# Side-chain recognition between a nanobody and a nucleotidyltransferase domain

The surface this nanobody covers is a helical stretch and the loop that follows it in a polymerase beta nucleotidyltransferase domain-containing protein from Synergistales. Aromatic and aliphatic side chains lie there among charged ones.

Target sequence: MLSDTSLTFIRSVAEEYGAARVWLFGSCLTGPEGEAKDIDLAVEGLSSKDYHAFWDRLLWADELGGKPVDVIRVEDNGFLVPIILDEGAEIYADREPQKIALHRV

Starting nanobody (VHH, 116 residues): QLQLVESGGGLVQAGGSMRLSCAASGSIIDASRGWHRQAPGKQRELVAAIFLEYPIYDDSVKGRFTISRDNTKNTVYLQMNSLKVEDTAVYYCARKDIGSSPKKYWGQGTQVTVSS

All structures and outcomes here are computed, so each statement about binding is a prediction from a modelled interface rather than a measurement. Residues are numbered sequentially along each chain, without an antibody numbering scheme.

At the start, the binder's CDR2 lies along the target helix from K49 to D56, its CDR1, framework and CDR3 meet at target W60, and CDR3 also reaches the target's loop. Each design is made from, and compared with, the best so far, called the incumbent.

## 1. K96R+K103D

The model predicts impaired binding for K96R+K103D. In the binder's CDR3, K96 hydrogen-bonds to the backbone of target L59 and rests on target W60, while K103 has no steady partner. The variant cannot be placed reliably, and the loss cannot be assigned to either replacement from this design alone. The starting design remains the incumbent.

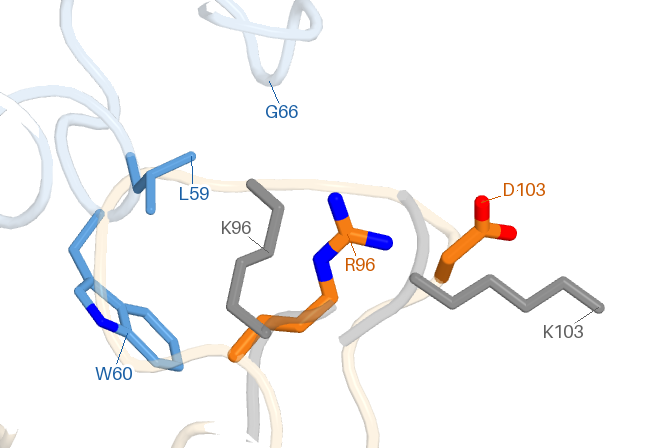
K96R+K103D laid onto the incumbent's pose, with old side chains in gray, new ones in orange, and target L59, W60 and G66 in blue. Throughout, dashed lines are the polar contacts of just the one model drawn; some don't hold up in repeat predictions, and the text doesn't count them.

## 2. I50H

The I50H variant is a worse predicted binder than the incumbent and is dropped. I50, in CDR2, only grazes target D56, and the histidine variant has no dependable pose. With so little direct contact at stake, the isoleucine may matter more as hydrophobic support for the binder's own structure.

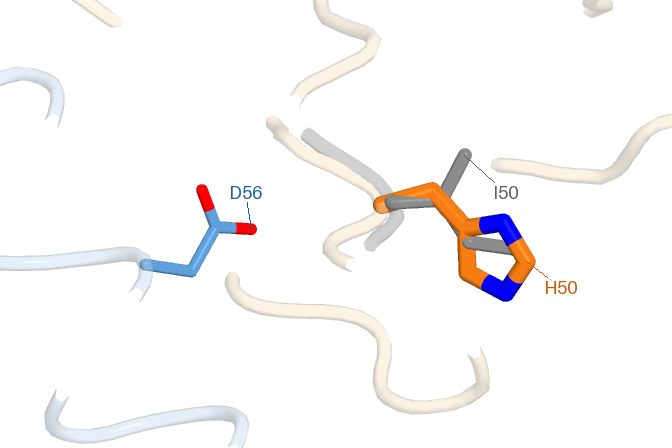
I50H on the incumbent's pose, beside target D56.

## 3. S32Y

S32Y is computed to be unfavorable and is not kept. The CDR1 serine hydrogen-bonds to target D56 and W60 and sits against the tryptophan ring. Tyrosine also has a hydroxyl, but carries it much farther out, probably too far for these partners. Its own contacts are uncertain.

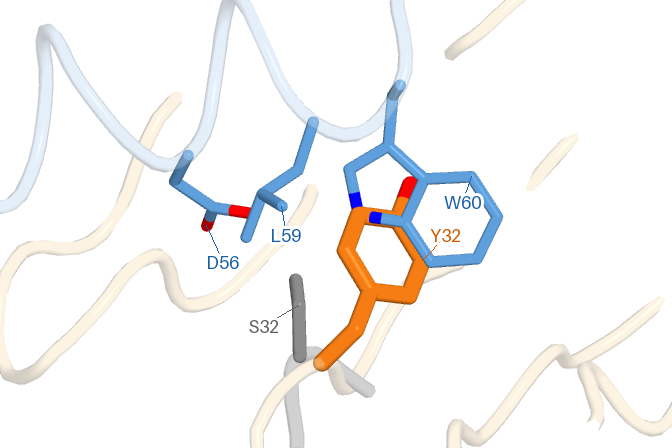
S32Y on the incumbent's pose, with target D56, L59 and W60.

## 4. A49V

A49V is expected to weaken binding, so alanine stays. This CDR2 residue lightly touches target D56 and W60. A larger side chain might seem a way to tighten that contact, but the valine variant yields no convincing complex, suggesting little room for a branched group.

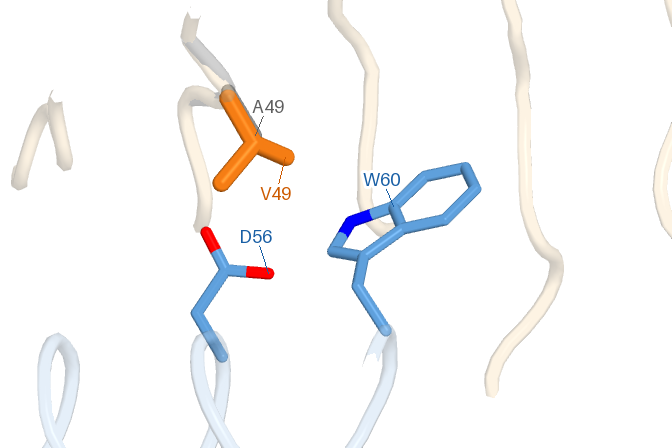
A49V on the incumbent's pose, near target D56 and W60.

## 5. F51Y

Consider F51Y, which is predicted to hurt binding. The CDR2 phenylalanine lies against target H52, W55 and D56, whereas the tyrosine variant cannot be positioned with confidence. The only addition is a hydroxyl, which may crowd the site or lose water without finding a partner. The incumbent stands.

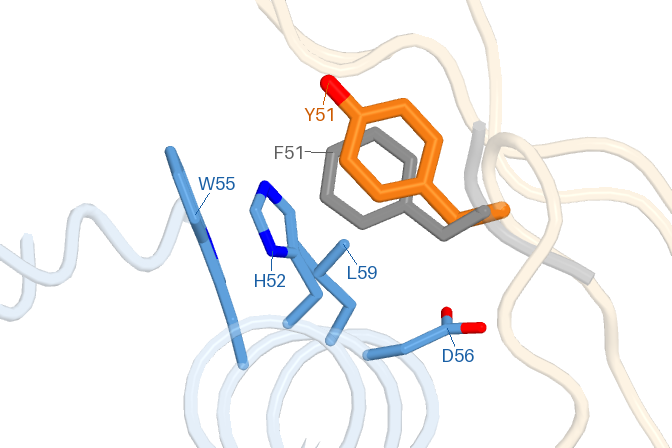
F51Y among target H52, W55, D56 and L59.

## 6. I50K

The I50K replacement hurts modelled binding and is discarded. The isoleucine's faint contact with target D56 might invite a salt bridge, yet no reliable pose emerges with lysine. As with histidine, the likely cost is a polar group where the binder prefers a hydrophobic one.

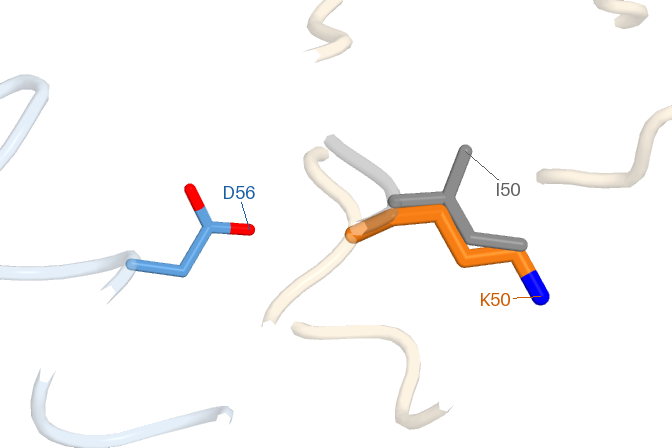
I50K on the incumbent's pose, next to target D56.

## 7. I56W

For I56W, the model indicates impaired binding. I56 of CDR2 rests on target A53 and D56, and the variant's placement is unresolved. Close packing against a helix at an alanine plausibly leaves too little depth for an indole ring. Isoleucine is retained.

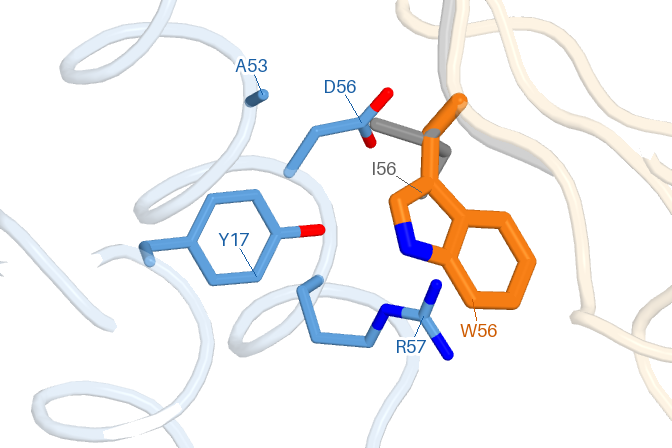
I56W on the incumbent's pose, with target Y17, A53, D56 and R57.

## 8. P102G

The P102G variant is a better predicted binder than the incumbent. The CDR3 proline leans on target P68, while glycine only brushes target G66 and P68. Elsewhere, however, binder K96 gains a hydrogen bond to the backbone of target G66. Removing the proline ring may free CDR3 to settle against the target's loop, which would show how a replacement can act through another residue. P102G is carried forward.

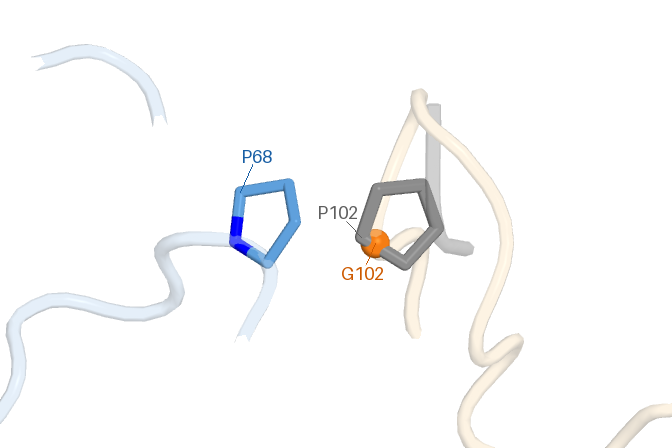
P102G beside target P68.

## 9. I56Y

I56Y is computed to be strongly unfavorable and is set aside. The isoleucine's fit against target A53 and D56 gives way to an uncertain pose. Tyrosine and tryptophan both fare poorly here, which points to a site shaped for a compact aliphatic side chain.

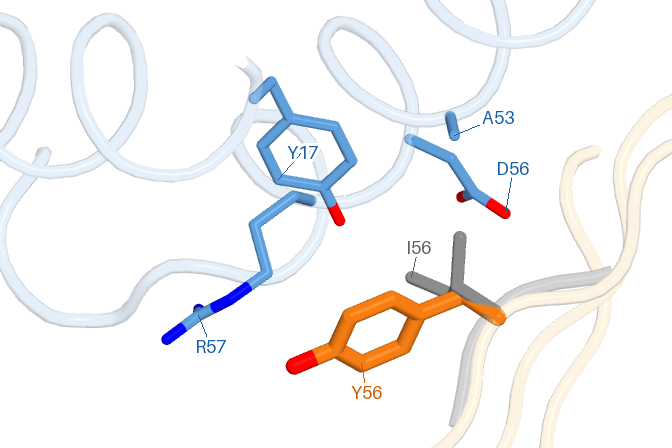
I56Y on the incumbent's pose, near target Y17, A53, D56 and R57.

## 10. F51D

F51D is expected to weaken binding greatly and is not adopted. The incumbent's F51 covers target H52, W55, D56 and L59, and no trustworthy arrangement is found with aspartate. The replacement probably costs twice, removing nonpolar surface and bringing a negative charge close to target D56.

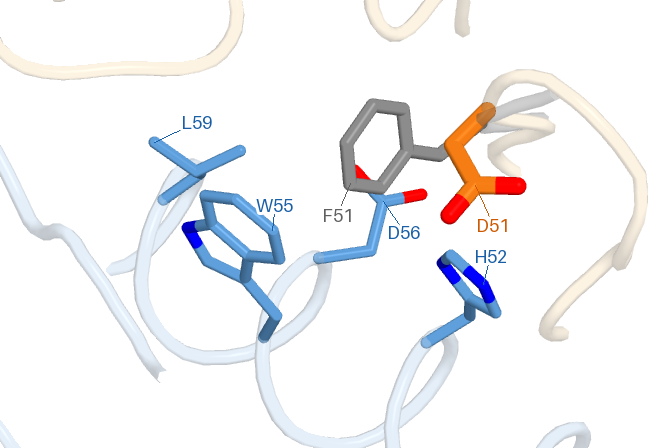
F51D with target H52, W55, D56 and L59.

## 11. F51T+L52Y

Take F51T+L52Y, which hurts binding in the model. Binder F51 spans target H52, W55, D56 and L59, while its neighbour L52 scarcely reaches the target histidine. The new contacts are undetermined. Threonine may be too small and polar for this patch, although the tyrosine could also be responsible. Neither is kept.

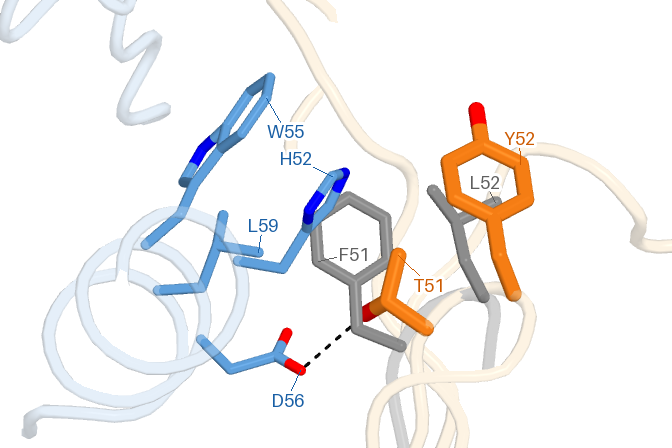
F51T+L52Y beside target H52, W55, D56 and L59.

## 12. Y54E

The Y54E replacement severely hurts predicted binding, so tyrosine stays. This CDR2 ring lies on target K49 and H52, and the glutamate variant has no well-defined pose. The contacts do not explain so large a loss, since a carboxylate could in principle pair with the nearby lysine.

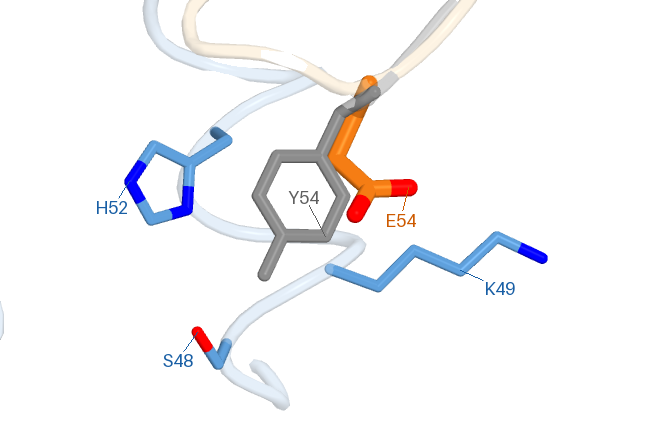
Y54E on the incumbent's pose, with target S48, K49 and H52.

## 13. K96W

The model predicts greatly impaired binding for K96W, and the incumbent is unchanged. The binder's lysine runs across target L59 and W60 and hydrogen-bonds to the backbone of target G66. A broad, rigid indole probably cannot follow the same path, and the variant is not placed convincingly.

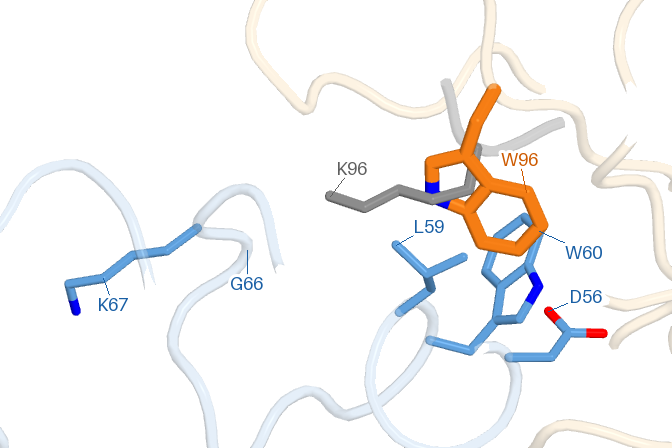
K96W on the incumbent's pose, among target D56, L59, W60, G66 and K67.

## 14. Y54S

The Y54S variant is predicted to bind about as well as the incumbent. The ring's packing against target K49 and H52 is exchanged for a serine hydrogen bond to that histidine, with which binder F51 also loses contact. The polar gain may roughly offset the lost packing, so an aromatic ring appears dispensable here. The replacement is not carried forward.

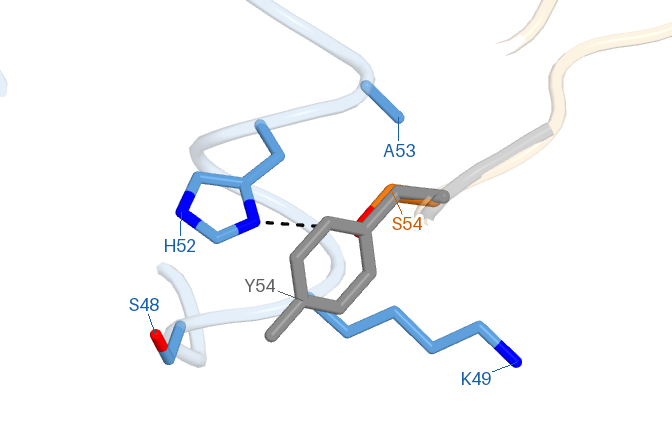
Y54S near target S48, K49, H52 and A53.

## 15. I98F

I98F is modelled as strongly unfavorable and is dropped. I98, in CDR3, meets target L59 in a simple aliphatic contact, while the phenylalanine variant lacks a reliable pose. Both side chains are hydrophobic, so size or shape is the likelier difficulty.

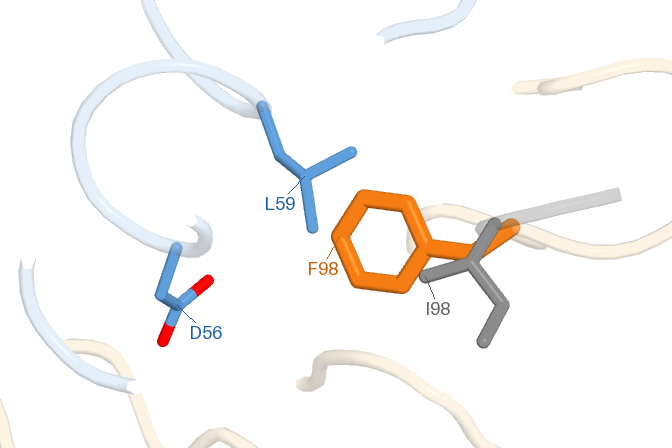
I98F on the incumbent's pose, beside target D56 and L59.

## 16. Y54S+I98V

Y54S+I98V is expected to leave binding about as it is. The serine touches and hydrogen-bonds to target H52, replacing the tyrosine's packing there and on target K49. Valine keeps the isoleucine's contact with target L59 and adds target W55. Binder L52 gains a backbone hydrogen bond to target H52 and contact with target W55, while binder F51 parts from the histidine.

These exchanges appear to balance, and the smaller branched residue is tolerated, at least alongside the serine. The incumbent is retained.

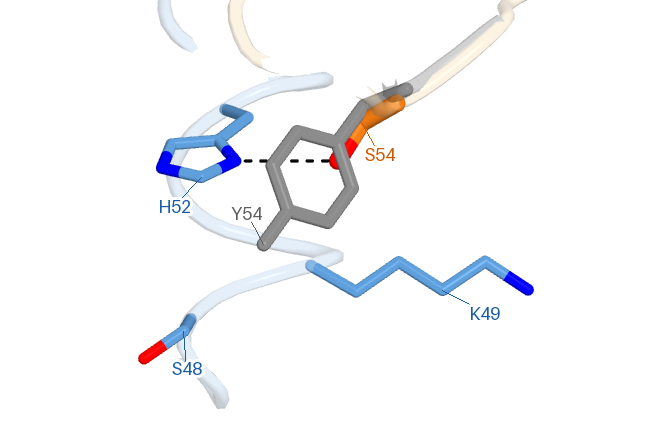
The Y54S replacement of this pair, with target S48, K49 and H52.

## 17. S32M+Y54E

Consider S32M+Y54E, which is predicted to hurt binding severely. Methionine lacks the hydroxyl that suits binder S32 to target D56 and W60, and glutamate removes the ring lying on target K49 and H52. No dependable complex results, and the pair is discarded. Because Y54E alone brings a large predicted loss, the methionine's share is unknown.

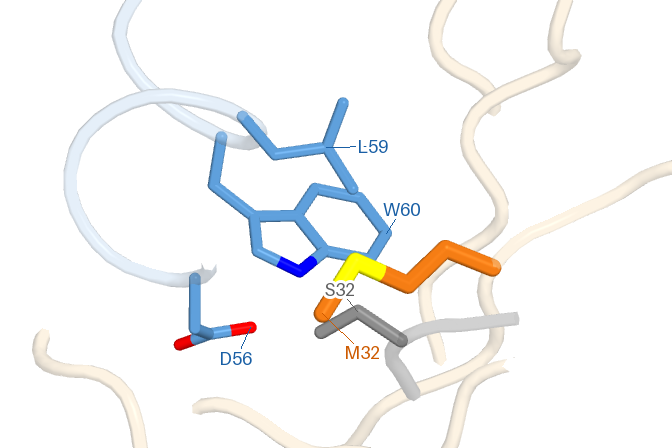
The S32M replacement of this pair, with target D56, L59 and W60.

## 18. K96R

The K96R replacement helps predicted binding and joins P102G in the incumbent. Arginine preserves the lysine's packing on target L59 and W60 and its hydrogen bond to the backbone of target G66, and adds bonds to the backbone of target L59 and K67. A guanidinium group can address several carbonyls at once, which apparently outweighs the loss of the salt bridge between binder K104 and target D62.

This casts suspicion on K103D in design 1, although that design also still has proline at binder position 102.

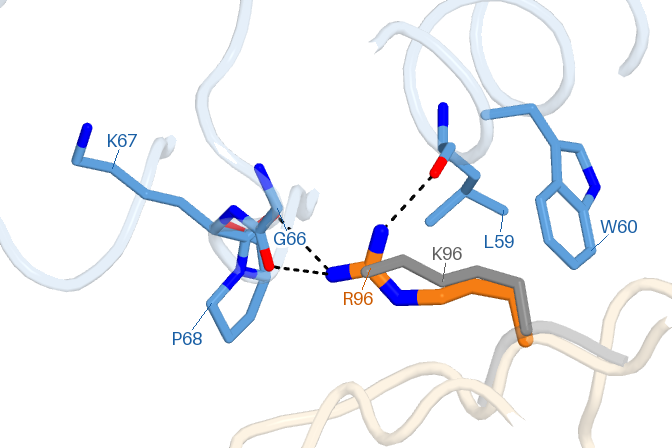
K96R among target L59, W60, G66, K67 and P68.

## 19. F51L+L52E

For F51L+L52E, the model indicates improved binding, and both replacements are kept. Leucine holds the phenylalanine's contacts with target H52, W55 and D56 but gives up target L59. Glutamate rests against target H52, as the leucine before it does, and binder Y54 gains contact with target S48.

A smaller hydrophobic group may let CDR2 seat more comfortably, and glutamate may suit a neighbouring histidine. Neither replacement is tested alone, so the credit belongs to the pair.

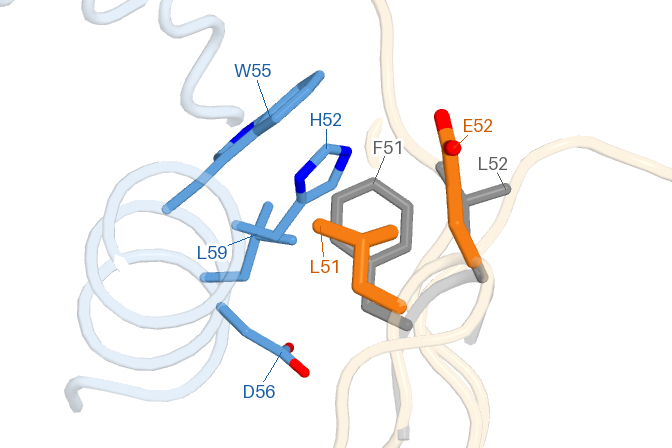
F51L+L52E with target H52, W55, D56 and L59.

## What the target asks of a binder

The best design overall is F51L+L52E+K96R+P102G. Its predicted binding is far better than that of the start, and its interface is modelled with moderate confidence.

Final sequence: QLQLVESGGGLVQAGGSMRLSCAASGSIIDASRGWHRQAPGKQRELVAAILEEYPIYDDSVKGRFTISRDNTKNTVYLQMNSLKVEDTAVYYCARRDIGSSGKKYWGQGTQVTVSS

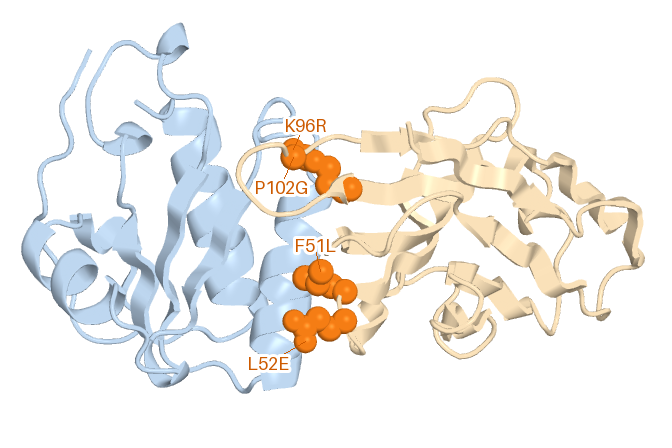
The whole final complex, with the target in pale blue, the binder in pale orange and side chains that differ from the start as orange spheres.

The predictions favor a binder that surrounds target W60, here with S32, H36, L46, A94, R96, K104 and W106. Within that group, a small hydroxyl side chain at position 32 bonds to target D56 and W60, and arginine at 96 engages the backbone of target L59, G66 and K67. Elsewhere in CDR3, glycine is preferred to proline at 102, and the backbone of G99 bonds to target D70.

Along the helix, they favor moderately sized hydrophobic residues on the binder: leucine at 51, accompanied by glutamate at 52, against target H52, W55 and D56; isoleucine at 56 against target A53 and D56; and isoleucine or perhaps valine at 98 against target W55 and L59. Binder position 54 accepts tyrosine or serine beside target H52, while the binder's A49 and I50 are best retained despite their slight contacts.

The predictions disfavor added bulk at binder positions 32 and 49, aromatic rings at 56, 96 and 98, polar or charged groups at 50 and 51, and glutamate at 54. On this surface, they reward close fit and well-placed hydrogen bonds more than sheer side-chain size.